Scientist: The target is intraflagellar transport protein 122 homolog from Dreissena polymorpha: MLLCFAVYKCAVSPTGDRLYITSYYKNKLLTLARDGTLLATYSDPALEWPHGLHVTPAGQVLVCGHRPHTVLQVGWKGESKLATLATKKEGVMWPLSVCYSSTTSSIIVGLDWDNNILVFRVE

The starting minibinder is: MIKERYRVALPPGGDEGTAYAILDGVRLRFVVERDERGGIRVQSVSATPIDDPNAPLNPVEKQ

How does it sit?

Colleague: Every structure and binding effect here is predicted, not measured. The binder's first three strands lay Tyr6 and Leu23 on target Val119, Val8 and Phe30 on target Ile117, and Leu28 on target Ile108. Its fourth strand makes backbone hydrogen bonds with target Leu111 and Trp113. Binder Asp24 and Arg41 form salt bridges with target Arg121 and Asp112, respectively.

Scientist: Taking that as the parent sequence, is there any binding penalty from Val8Ser + Ser44Ile?

Colleague: Yes, a large predicted penalty, with no reliable pose. Binder Ser44 only grazes target Ser97, whereas binder Val8 rests on target Ile117. Polar serine may suit that hydrophobic spot poorly, though either mutation could be responsible.

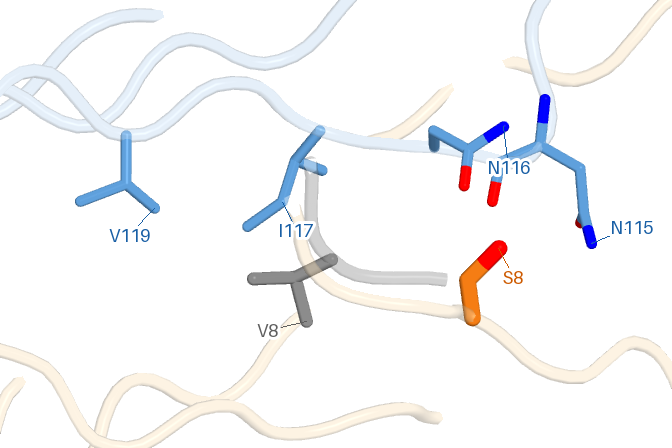
Val8Ser on the parent's pose, with the old side chain gray, the new one orange, and target residues including Ile117 and Val119 blue. The close-ups each come from a single predicted structure, whose polar contacts are dashed; the description keeps to bonds found in a majority of the models.

Scientist: Does Ile2Leu + Phe30Tyr bind less or more avidly than the parent sequence?

Colleague: Much less avidly, the predictions say, and no convincing complex forms. Binder Ile2 only brushes the target, but Phe30 lies against target Ile117, where an added hydroxyl might be hard to accommodate. The two effects aren't separated.

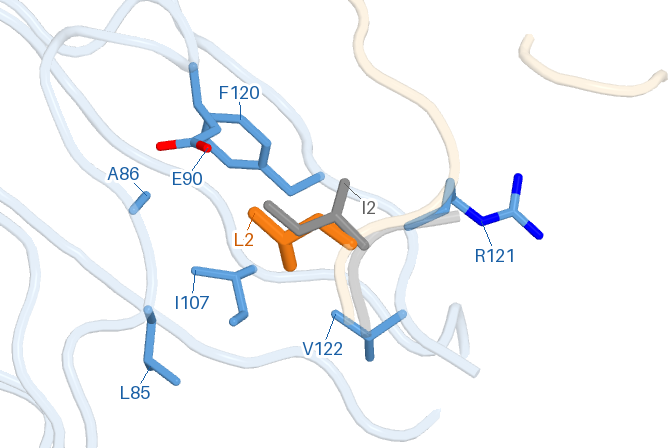
Ile2Leu near target Glu90, Phe120 and Arg121.

Scientist: Should I expect Arg5Met + Val42Gln to leave binding intact, or change it?

Colleague: Expect a change for the worse. Binder Met5 gains contact with target Phe120. But position 42, on the fourth strand, trades its backbone bonds to target Ser97 and Leu111 for a hydrogen bond to target Lys9, and binder Ile40 loses its bond to target Trp113. Loosening that strand probably outweighs the gain.

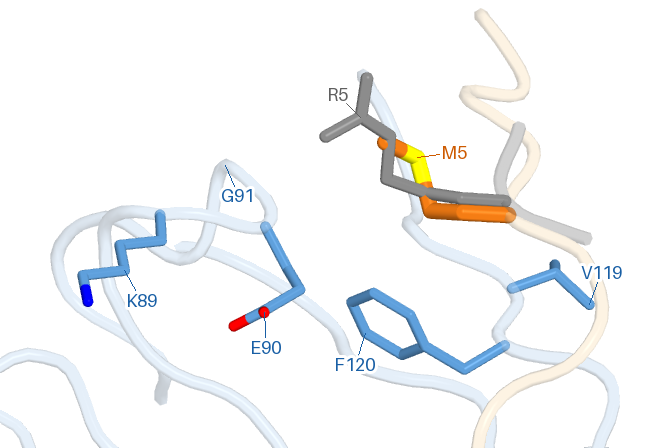
Arg5Met near target Gly91 and Phe120.

Scientist: Any penalty from Leu10Tyr + Arg41Tyr?

Colleague: Yes, a heavy computed one, leaving no dependable pose. Binder Leu10, in a loop, has no steady contact here, while Arg41 touches target Leu96 and pairs with target Asp112. Tyrosine cannot supply that positive charge, which may be part of the cost.

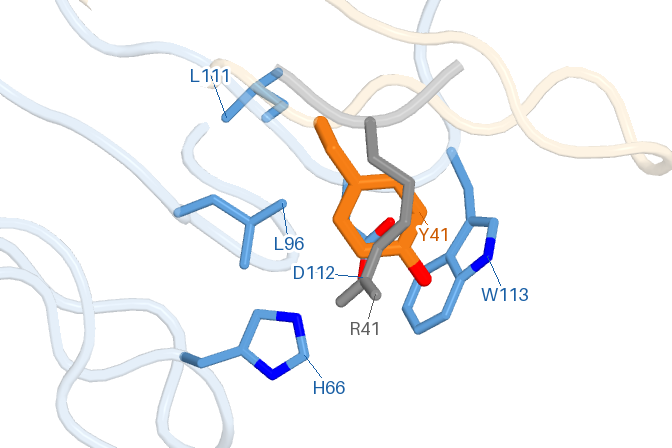
Arg41Tyr on the parent's pose, near target Leu96 and Asp112.

Scientist: Does the Tyr6Thr + Val8Tyr variant bind less or more avidly?

Colleague: Far less avidly, by prediction, and its placement is uncertain. These first-strand positions normally cover target Val119 and Ile117. Shrinking one side chain while enlarging the other plausibly spoils the fit.

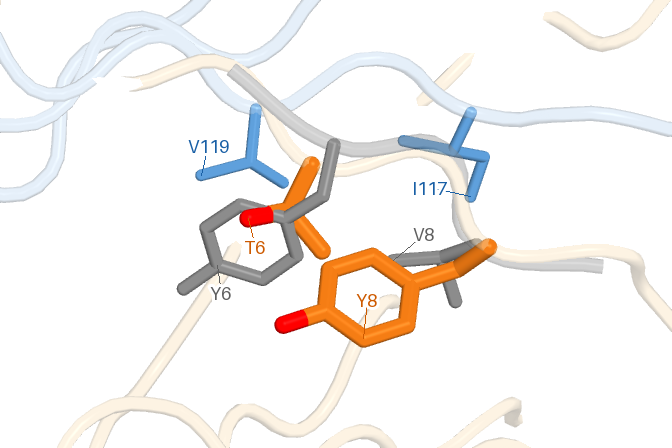
Tyr6Thr + Val8Tyr beside target Ile117 and Val119.

Scientist: Would Glu4Leu leave binding intact?

Colleague: It is predicted to weaken it sharply, with no settled pose. Binder Glu4, on the first strand, only skims target Val119 and Arg121, so the contacts explain little. Its negative charge may complement that arginine.

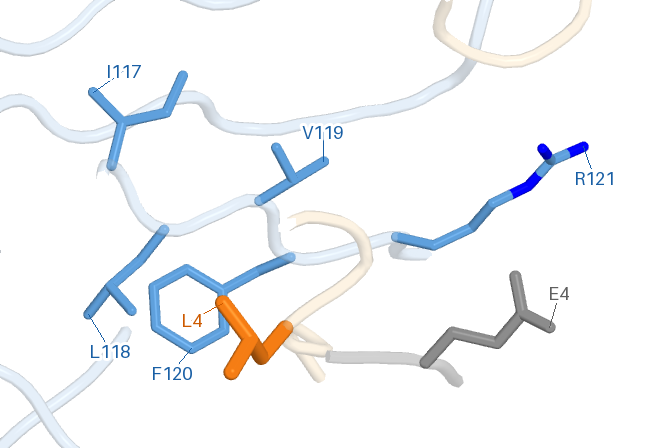
Glu4Leu on the parent's pose, near target Val119 and Arg121.

Scientist: Does Ile2Val + Leu23Ala carry a penalty?

Colleague: Yes, modelled binding weakens. Binder Val2 settles against target Phe120, but Ala23 loses leucine's contact with target Val119, and binder Val8 comes off target Ile117. Thinner hydrophobic coverage is a likely reason.

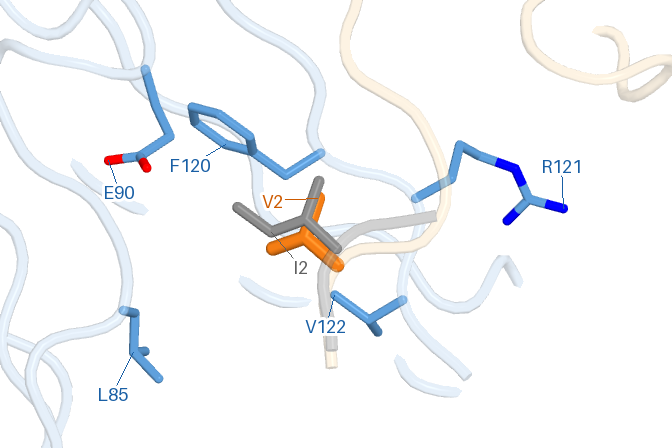
Ile2Val near target Phe120 and Arg121.

Scientist: And Glu4Trp + Arg7Asn, less avid or more?

Colleague: Much less, as computed, with no trustworthy pose. Binder Glu4 lightly touches target Arg121, as binder Arg7 does target Asn116. Both mutations remove first-strand charges, but such faint contacts don't establish a cause.

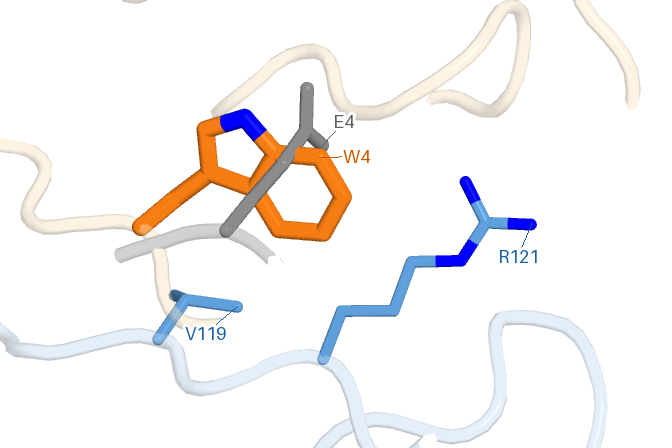
Glu4Trp beside target Val119 and Arg121.

Scientist: Should I expect Met1Val to change binding?

Colleague: Expect it to stay about the same. Either residue at the binder's tip merely brushes target Arg121, so the side chain seems to matter little. The parent sequence stays.

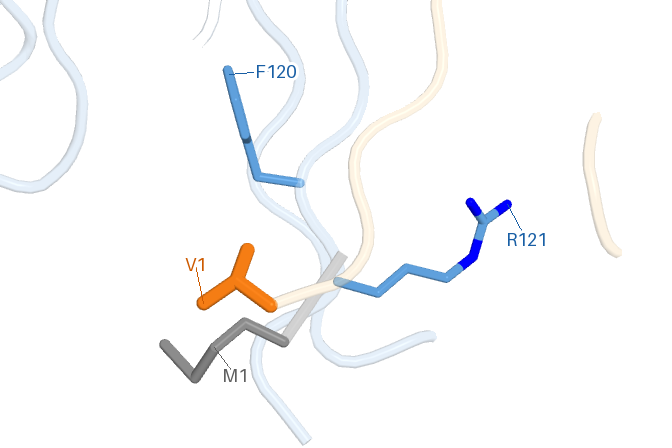
Met1Val near target Phe120 and Arg121, with the parent laid onto the variant's pose.

Scientist: Any penalty from Leu28Tyr + Ile40Val?

Colleague: None; it's a large predicted bonus, and this becomes the parent sequence. On the third strand, Tyr28 exchanges leucine's contact with target Ile108 for contact with target Thr104 and a hydrogen bond to target Ser106, a polar patch that should suit its hydroxyl. Binder Val40 bonds to the backbone of target Leu111 instead of Trp113.

The pose shifts too: binder Phe30 reaches target Ile108 and Val119, while binder Val8 loses its packing against target Ile117, though their backbones are hydrogen-bonded. Neither mutation can take sole credit.

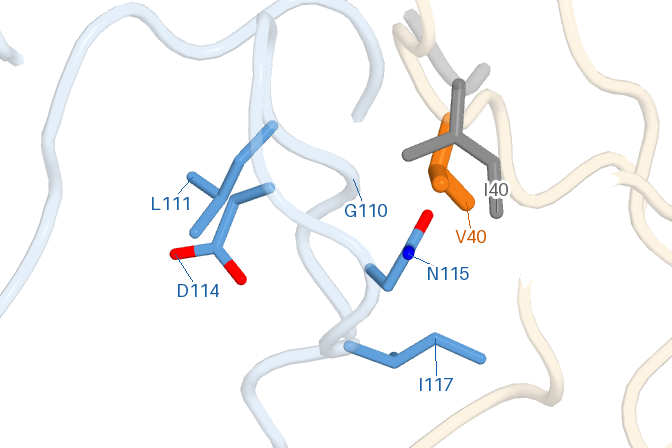
Ile40Val near target Leu111, Asn115 and Ile117, with the earlier binder laid onto the variant's pose.

Scientist: Does Ile2Thr + Val8Tyr bind less or more avidly than this new parent sequence?

Colleague: Far less avidly in the prediction, which finds no reliable arrangement. Threonine offers less hydrophobic surface where binder Ile2 meets target Glu90 and Phe120, and tyrosine may crowd the backbone pairing at target Ile117. Either could contribute.

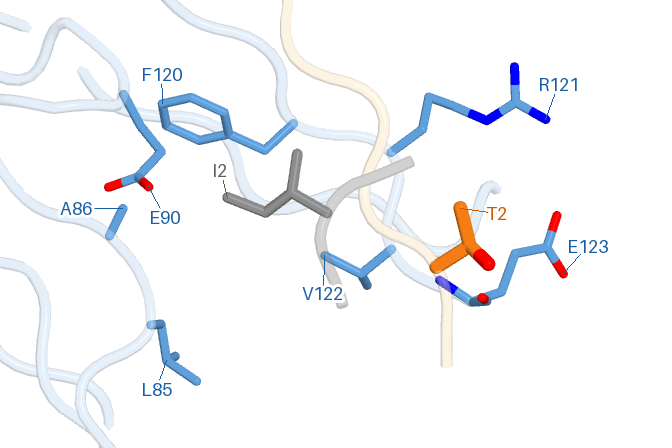
Ile2Thr on the parent's pose, near target Glu90 and Phe120.

Scientist: Would Val8His alone leave binding intact, or change it?

Colleague: Change it, much for the worse, as modelled. Binder His8 keeps the backbone bond to target Ile117 and even adds packing there, but binder Glu4 and Tyr28 lose packing against target Arg121 and Thr104, respectively. New hydrogen bonds appear elsewhere, so the contacts are mixed. I infer that compact, strand-favoring valine fits better.

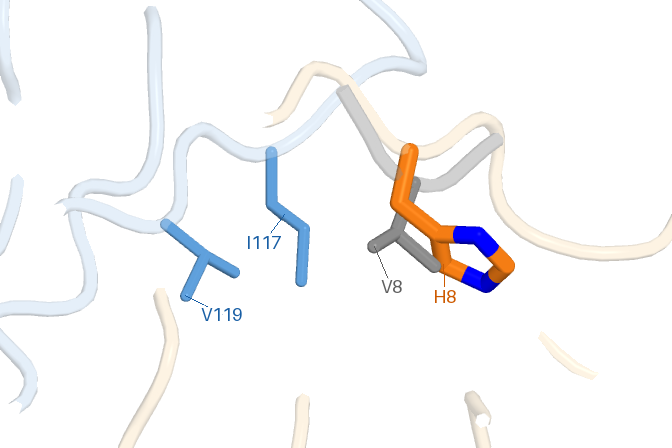
Val8His beside target Ile117 and Val119.

Scientist: Any cost to Glu4Asn?

Colleague: Yes, a predicted penalty. Binder Asn4 keeps both the backbone bond and the packing with target Arg121, but is neutral, and binder Asp24 loses its salt bridge to that arginine. As with leucine and tryptophan here, losing negative charge may matter.

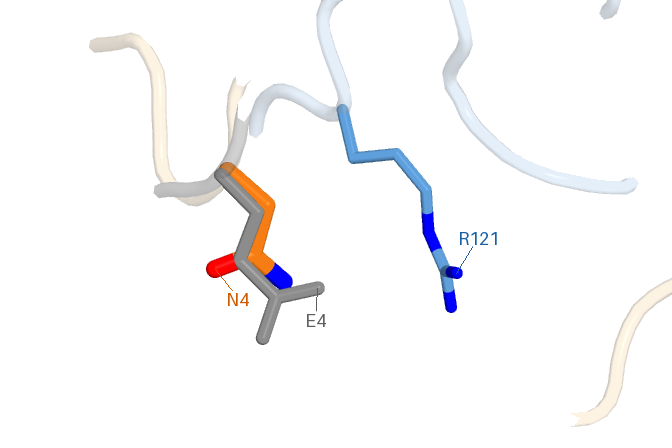
Glu4Asn beside target Arg121.

Scientist: Does Leu10Phe + Arg34His bind less or more avidly?

Colleague: Much less avidly, by computation. Binder Phe10 keeps its backbone bond to target Asn115 but stops packing against it, and position 34 loses a faint contact there. Binder Tyr28 and Val40 also lose their hydrogen bonds to target Ser106 and Leu111, suggesting that the pair disturbs the wider fit.

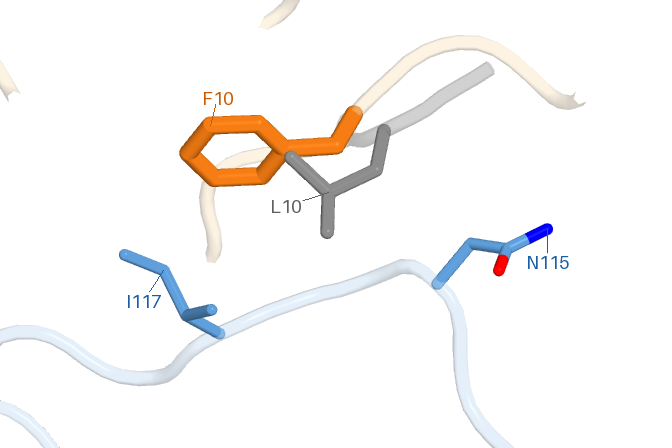
Leu10Phe beside target Asn115 and Ile117.

Scientist: Should I expect Arg7Gln to leave binding intact?

Colleague: No, expect it to weaken. Glutamine still lies against target Asn116 and Leu118, but arginine's salt bridge to target Asp114 is gone. Contacts gained elsewhere apparently don't compensate.

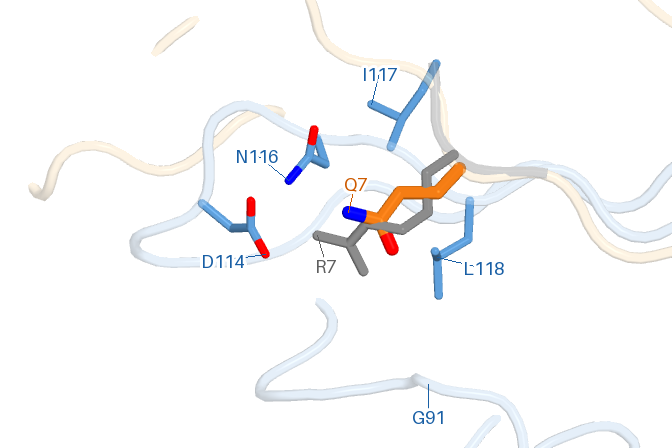
Arg7Gln near target Asp114, Asn116 and Leu118.

Scientist: Any binding penalty from Asp35Met?

Colleague: None; it's a predicted bonus, and the mutation is kept. Binder Asp35, on the third strand, sits near another negative charge, target Asp112. Methionine removes that likely repulsion and rests on hydrophobic target Leu96. Binder Arg37 and Gly38 also gain contacts with target Trp113, although binder Ile2 leaves target Glu90.

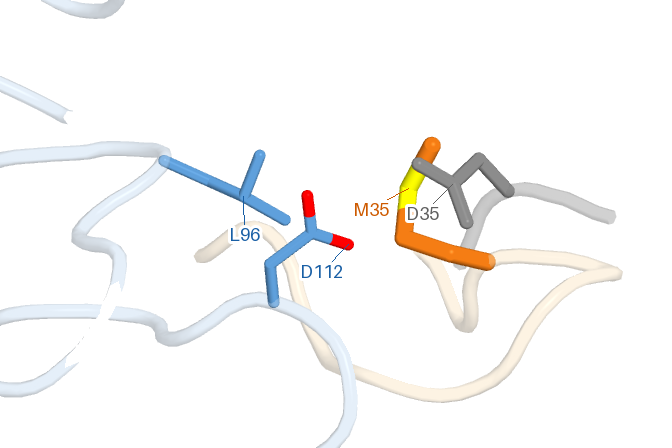
Asp35Met near target Leu96 and Asp112.

Scientist: Which design comes out best overall?

Colleague: The one carrying Leu28Tyr + Asp35Met + Ile40Val, predicted to bind far better than the start, with a confidently modelled interface: MIKERYRVALPPGGDEGTAYAILDGVRYRFVVERMERGGVRVQSVSATPIDDPNAPLNPVEKQ

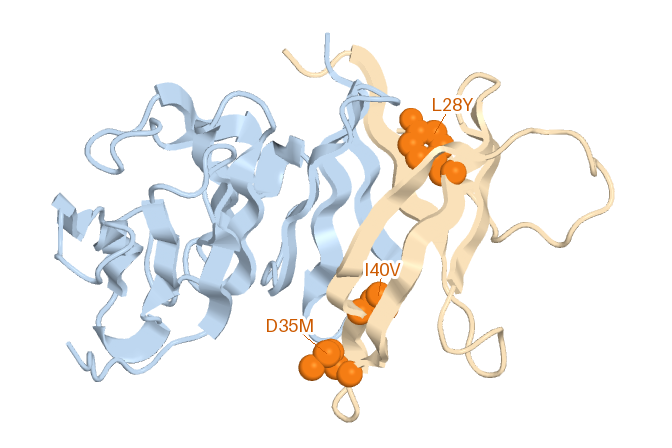
The final complex, with the target pale blue, the binder pale orange and the side chains that differ from the start as orange spheres.

Scientist: So what does this target want from a binder?

Colleague: The predictions favor backbone pairing along target Asn115 to Glu123 through the binder's first strand and flanking loops, and at target Leu111 and Trp113 through its fourth. Hydrophobic binder residues Val8, Leu10, Leu23, Phe30 and Val42 cover target Ile108, Ile117 and Val119. Around them, charges complement: binder Glu4 and Asp24 by target Arg121, and binder Arg7 by target Asp114.

On the binder, they also favor hydrogen-bonding Tyr28 together with small Val40, and neutral, hydrophobic Met35. They disfavor a negative charge near target Asp112, bulky or polar replacements for binder Val8, and removing the charge at binder positions 4 or 7.